Engineer: What is the target?

Analyst: It is an ASCH domain-containing protein from a Poribacteria bacterium, possibly just one domain of it. The site is mostly strands and adjoining loops, with both hydrophobic and acidic side chains.

Engineer: The target sequence is: MKYHIAILAPGWSELILDGSKTIESRFTKVRCAPFGKVHEGDIVYLKESGGLVKGMFTVAKVETFENLTDAQICDLFYKEYREQIFSDVSASMQRPPEKWLTAKHATLVHIADPIAFEKPFPYQQKGRSAWLVLDTPLHEGHNA

The starting binder, a nanobody numbered sequentially along its chain, is: EVQLVESGGGLVQAGGSLRLSCVASGIAVSTSSLAWYRQPPGNERDWVATIGPRQITYADSVKGRFTVSRDNAKNTLYLQMNSLEPEDTATYYCWDMLNPIWGQGTLVTVSS

Co-folded model of the target and the binder:
Amino acid sequence: MKYHIAILAPGWSELILDGSKTIESRFTKVRCAPFGKVHEGDIVYLKESGGLVKGMFTVAKVETFENLTDAQICDLFYKEYREQIFSDVSASMQRPPEKWLTAKHATLVHIADPIAFEKPFPYQQKGRSAWLVLDTPLHEGHNA
Amino acid sequence: EVQLVESGGGLVQAGGSLRLSCVASGIAVSTSSLAWYRQPPGNERDWVATIGPRQITYADSVKGRFTVSRDNAKNTLYLQMNSLEPEDTATYYCWDMLNPIWGQGTLVTVSS
């Protein structure tokens, strides 16, 4: 079992923690974490960029895509996972995000049992990655 | 301090059933986010199921065969395992998502 930190733009962690966003997605041009690094049963911490670690979830399922085509990206957005990924924000979206349109790889992380921490805590990130893989839990000793 | 003690493991023939118990102290099973994990001999730990405040989620490999339940009066989490297969052979652990400390586990051996 591995532990991960998903770094999110402000506001997205709230949608995960309230249960309305049920898939965390990563679309990239190259193979990088979480692609090939996240598995069923792993734990993912939610950190907002410039913010605190606010909660966590269990990985229920992982779907990976390589060599994405425009047709596949459109199917993922218009037909399959729009609401699970974007929640109620999807109602204002008319097209896939620009990041999706230039991606070659995707990882869809299905979310089980999101938990909001009563005491969010800091994490000093070394580097610029939006997804970190860890060998040990962060929240041990942060319980209340 | 939080403690979780697994029990109920043993030897069972393929197709058989077994119920595992996880007795908790220091937390209330009724309100906790708990999970079952298993470690096959010589392999990494695998996720089995999570029981949270809103729903129970199962790994695809056990869905329809395994059932998680709570007994709040006994502060105990159960794993009912049916239609057991040799690939279910593992040490089984209950686990508290907020207090991620592993106990001894309980060994389940499924013979063919």

How do they meet?

Analyst: The binder's framework lies against the target's Met1, Glu40 and Gly41, CDR2 lies near Ala112 and Asp113, and CDR3 reaches Met56, Ile115, Phe117 and His139. All structures and binding effects here are computed, not measured. Each round compares a change with the parent sequence, the best design so far.

Engineer: What's the binding verdict on L98T?

Analyst: Unfavorable: weaker predicted binding. The binder's Leu98, in CDR3, rests against the target's Phe117. With threonine, the binder has no reliable placement, perhaps because a short, polar side chain covers that hydrophobic surface poorly.

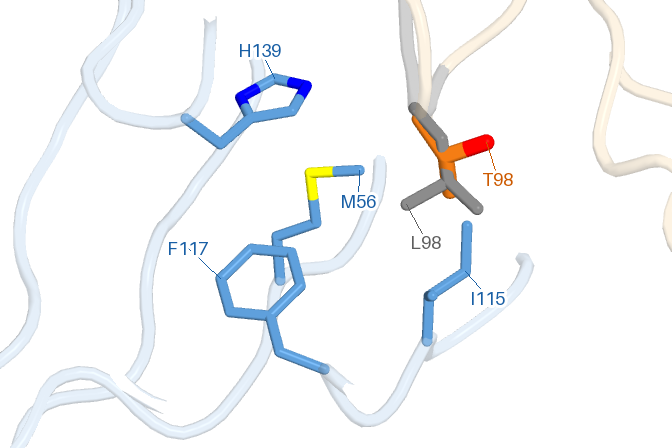
L98T overlaid on the parent's pose, with the old side chain gray, the new one orange, and target residues Met56, Ile115, Phe117 and His139 blue. The close-ups each come from a single predicted structure, whose polar contacts are dashed; only those that persist from model to model count as bonds in the text.

Engineer: Would the binder bind better or worse after L98K?

Analyst: Neither, it is predicted to be similar. Lysine trades the contact with the target's Phe117 for one with Ile115. Its long hydrocarbon stem may stand in for leucine, but without a gain, Leu98 stays.

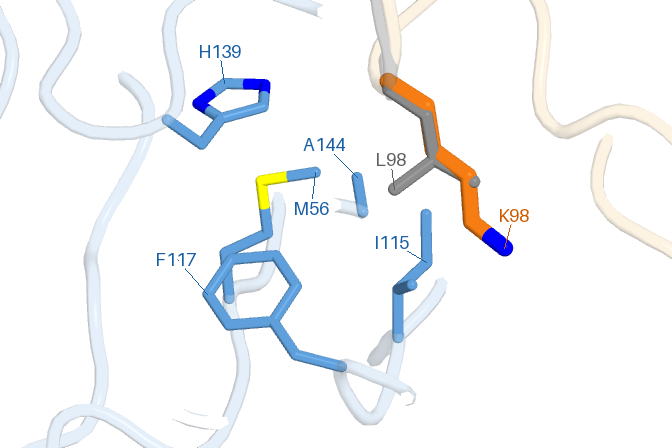
L98K with the target's Met56, Ile115, Phe117 and His139.

Engineer: I'd welcome your opinion on whether L98G pushes affinity up or down.

Analyst: Down, in the prediction. Glycine removes the side chain that meets the target's Phe117, and the pose becomes uncertain. Lost packing and a floppier loop could both contribute.

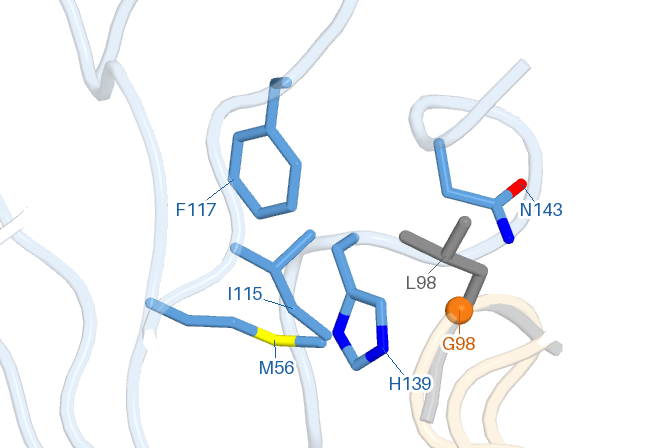
L98G with the target's Met56, Ile115, Phe117 and His139.

Engineer: Is binding to the target preserved in the N99Y variant?

Analyst: No, it's predicted to be reduced. The binder's Asn99, in CDR3, has no consistent contact with the target, yet tyrosine there leaves the complex poorly defined. The contacts don't explain why.

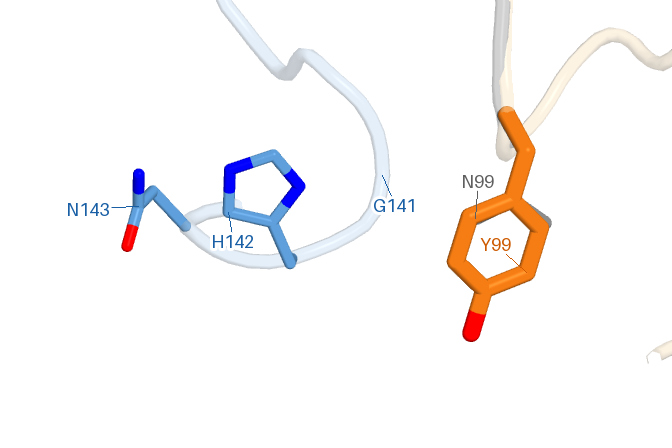
N99Y with the target's Gly141, His142 and Asn143.

Engineer: Is this binder improved by I101Y?

Analyst: It appears not; modelled binding worsens. The binder's Ile101, also in CDR3, only grazes the target's Glu140. The tyrosine variant has no dependable pose, so I can only speculate that the ring is awkward at this edge.

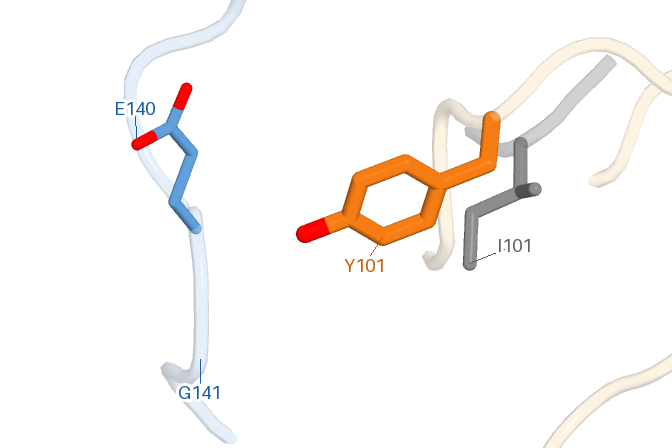
I101Y with the target's Glu140 and Gly141.

Engineer: What's the verdict on S33M?

Analyst: Unfavorable: binding is expected to weaken. In CDR1, the binder's Ser33 hydrogen-bonds to the target's Asp113 and sits against Ile115. Methionine is larger and lacks the hydroxyl for that bond, which may be why no clear binding arrangement emerges.

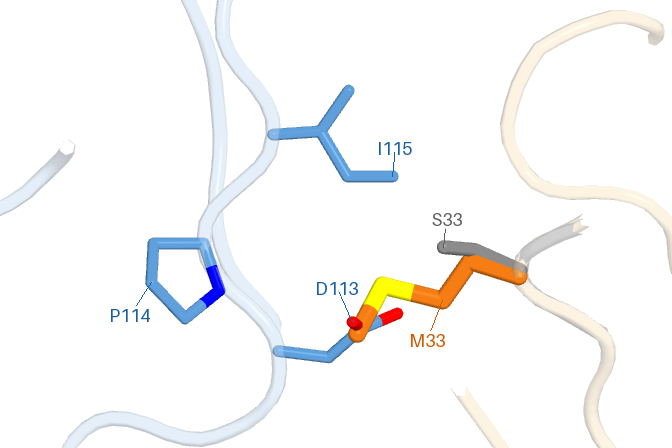
S33M overlaid on the parent's pose, with the target's Asp113, Pro114 and Ile115.

Engineer: Would binding be better or worse after A59L?

Analyst: Worse, by the prediction. The binder's Ala59, in CDR2, brushes the target's Glu40. With leucine, the docking is uncertain. A bulky, greasy group is plausibly a poor neighbor for a carboxylate.

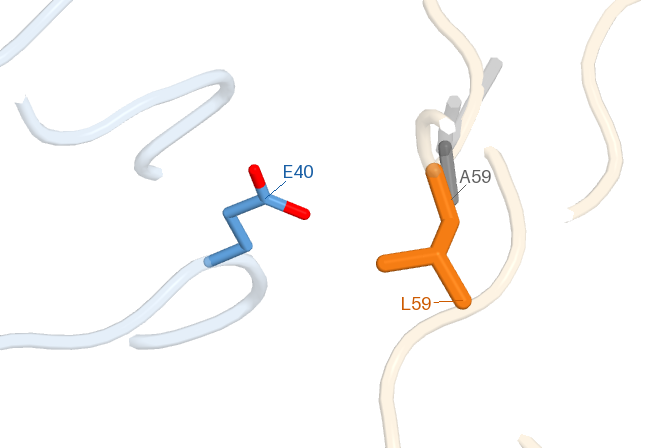
A59L with the target's Glu40.

Engineer: Does I101M push affinity up or down?

Analyst: Down, as modelled. Replacing the binder's Ile101 with flexible methionine unsettles the pose, as tyrosine does. Its faint contact with the target's Glu140 hardly explains either result; isoleucine's branched shape may help support the loop.

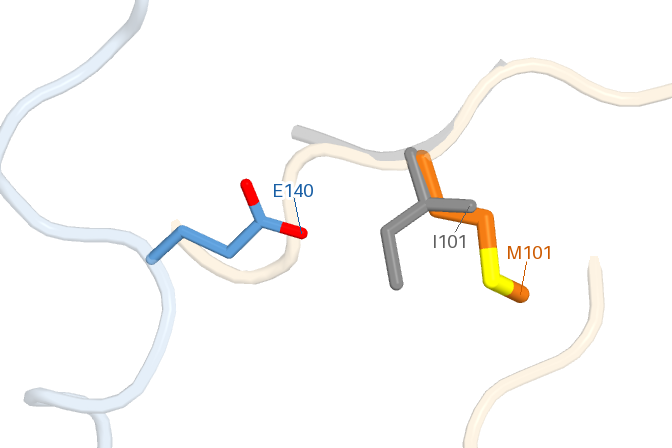
I101M overlaid on the parent's pose, with the target's Glu140.

Engineer: Is binding preserved with P53A?

Analyst: No, the prediction has it reduced. The binder's Pro53, in CDR2, makes only glancing contact with the target's Asp113, and the alanine variant cannot be placed reliably. Proline restricts the backbone, so its value may lie in shaping the loop.

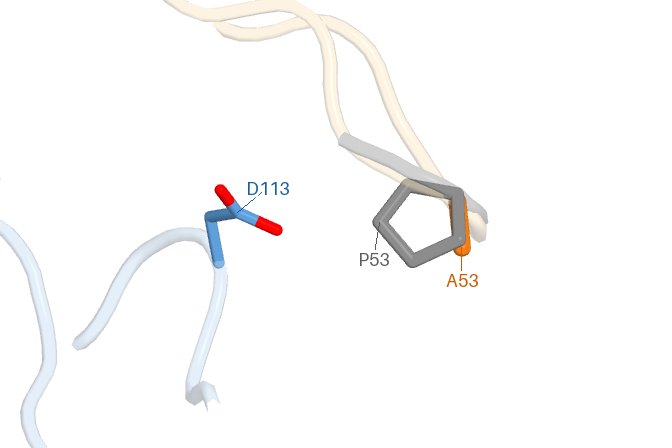
P53A overlaid on the parent's pose, with the target's Asp113.

Engineer: Is the binder improved by A59T?

Analyst: It appears so; predicted binding is stronger. Where alanine merely brushes the target's Glu40, threonine forms a hydrogen bond with it. A small hydroxyl-bearing side chain seems to suit this acid as leucine does not. A59T joins the parent sequence.

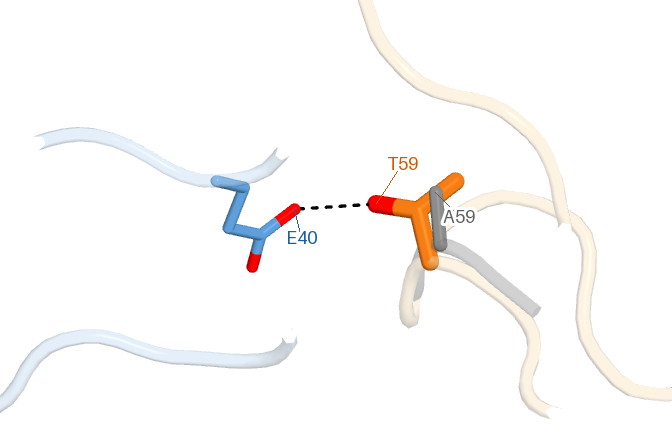
A59T with the target's Glu40.

Engineer: What's the binding verdict on L98P?

Analyst: Unfavorable: weaker computed binding. In the current parent sequence, Leu98 lightly touches the target's Met56, Ile115, Phe117 and His139. Proline gives no settled pose. It shortens the side chain, constrains the loop and removes the backbone NH, any of which might matter.

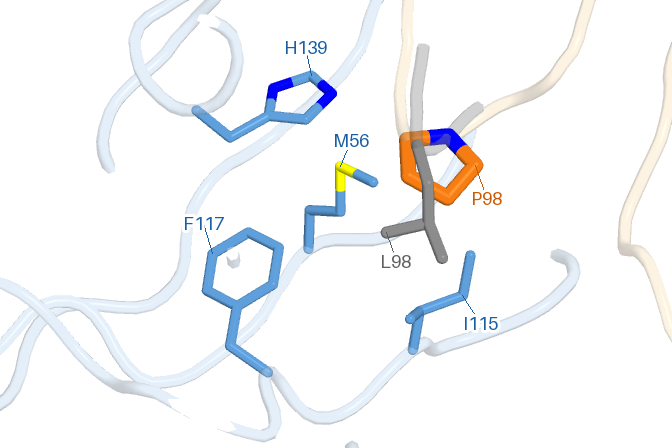
L98P overlaid on the parent's pose, with the target's Met56, Ile115, Phe117 and His139.

Engineer: Would the binder bind better or worse after P100I?

Analyst: Much better, the prediction says. Isoleucine at this CDR3 position lies against the same target residues as proline: Pro137, His139 and Glu140. The new contacts arise nearby, as the binder's Met97 reaches the target's Ile43 and the backbone of Leu98 hydrogen-bonds to His139. I infer that releasing proline's constraint lets the loop seat more closely. P100I is carried forward.

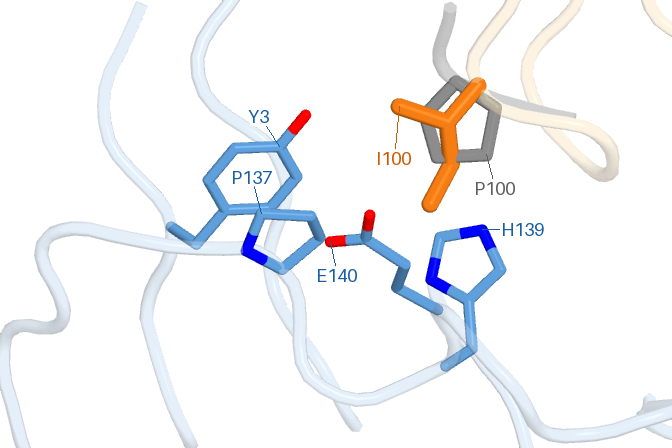
P100I with the target's Tyr3, Pro137, His139 and Glu140.

Engineer: I'd welcome your opinion on whether T50D pushes affinity up or down.

Analyst: Sharply down, as predicted. The binder's Thr50, in CDR2, nestles against the target's Asp113. Aspartate would put one negative charge beside another, and repulsion is a likely reason the variant has no trustworthy pose.

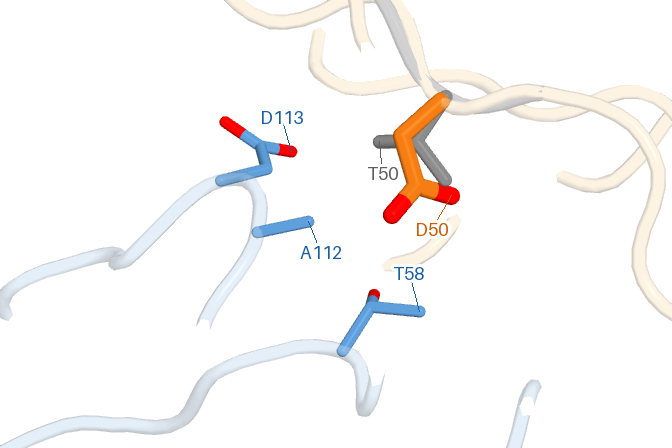
T50D overlaid on the parent's pose, with the target's Thr58, Ala112 and Asp113.

Engineer: Is binding preserved in the L98F variant?

Analyst: No, it's expected to be greatly reduced. The binder's Leu98 now rests on the target's Met56, with its backbone bonded to His139. Phenylalanine leaves the placement in doubt, so hydrophobicity alone seems insufficient. The results here suggest a need for a fairly long side chain more adaptable than a rigid ring.

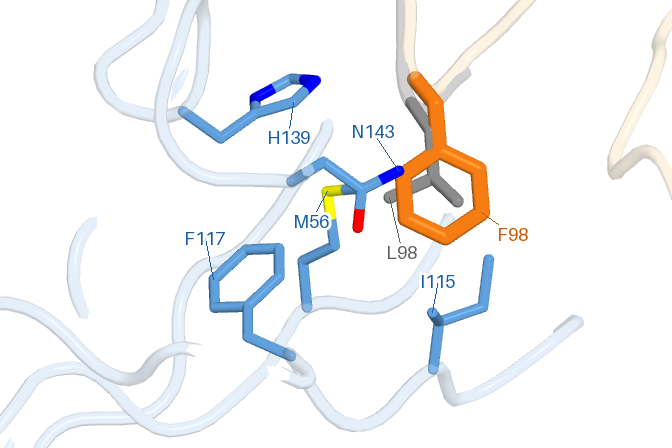
L98F with the target's Met56, Ile115, Phe117 and His139.

Engineer: Is this binder improved by S33A?

Analyst: It appears not; predicted binding worsens greatly. Alanine removes just the hydroxyl of the binder's Ser33, which bonds to the target's Asp113, and no convincing pose remains. Since both a small and a large nonpolar replacement lose ground, that hydrogen bond probably matters.

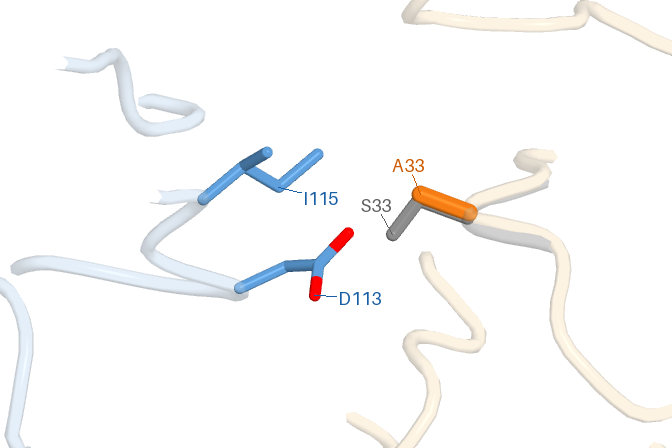
S33A overlaid on the parent's pose, with the target's Asp113 and Ile115.

Engineer: What's the verdict on T59V?

Analyst: Unfavorable: weaker modelled binding. Valine has nearly threonine's shape, with a methyl in place of the hydroxyl. The hydrogen bond to the target's Glu40 gives way to a faint touch, which points to the hydroxyl as the source of Thr59's advantage in the binder.

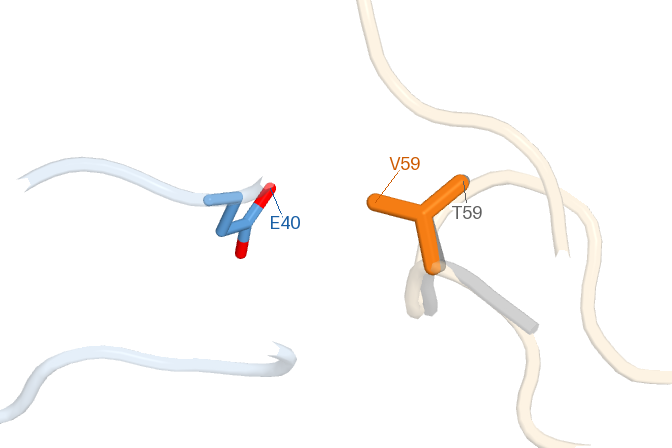
T59V with the target's Glu40.

Engineer: Would binding be better or worse after M97K?

Analyst: Far better, by the prediction. The binder's Met97, in CDR3, lies against the target's Ile43, Met56, Phe57 and Ile115, and its backbone hydrogen-bonds to His139. Lysine keeps all of these except Phe57. It adds a salt bridge with Asp113 and hydrogen bonds to Thr58 and the backbone of Asp113. Its stem seems to do methionine's packing job while its charged tip finds polar partners. M97K joins the parent sequence.

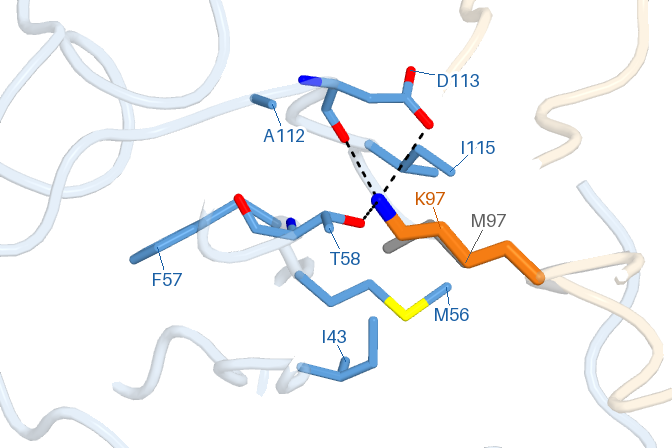
M97K with the target's Ile43, Met56, Phe57, Thr58, Asp113 and Ile115.

Engineer: Which design is best overall?

Analyst: The one carrying A59T, P100I and M97K. It has a confidently modelled interface and is predicted to bind far better than the starting nanobody.

Its sequence is: EVQLVESGGGLVQAGGSLRLSCVASGIAVSTSSLAWYRQPPGNERDWVATIGPRQITYTDSVKGRFTVSRDNAKNTLYLQMNSLEPEDTATYYCWDKLNIIWGQGTLVTVSS

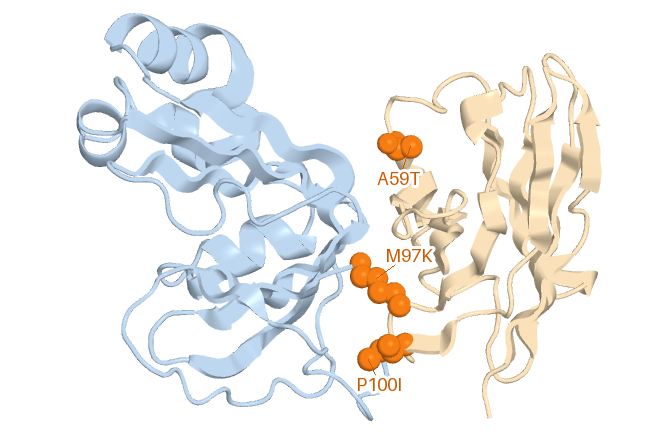
The whole final complex, with the target pale blue, the binder pale orange, and the side chains that differ from the start as orange spheres.

Engineer: What does this target want from a binder?

Analyst: The predictions favor polar partners for its acidic residues. The target's Asp113 takes a hydroxyl from the binder's Ser33 and a positive charge from Lys97, whose stem also covers Ile43, Met56 and Ile115. The target's Glu40 takes a hydroxyl from Thr59.

Around these, they favor aliphatic packing from CDR3: Leu98 against the target's Met56 and Ile115, and Ile100 against Pro137, His139 and Glu140. The backbones of binder residues 97 and 98 both hydrogen-bond to His139.

The binder's Tyr37, Trp47, Trp95 and Trp102 supply aromatic contacts across the target's Met1, Glu40, Gly41, Ile43, Thr58 and Ala60. The binder's Asp60, initially near the like-charged Glu40, ends up in a salt bridge with the target's Lys61. No round tests those binder positions.

In the binder, the predictions argue against an acid at 50, nonpolar side chains at 33 or 59, proline at 98 or 100, and short or aromatic residues at 98. They also favor keeping Pro53, Asn99 and Ile101, where the replacements tried lose ground even though these residues make little or no contact with the target.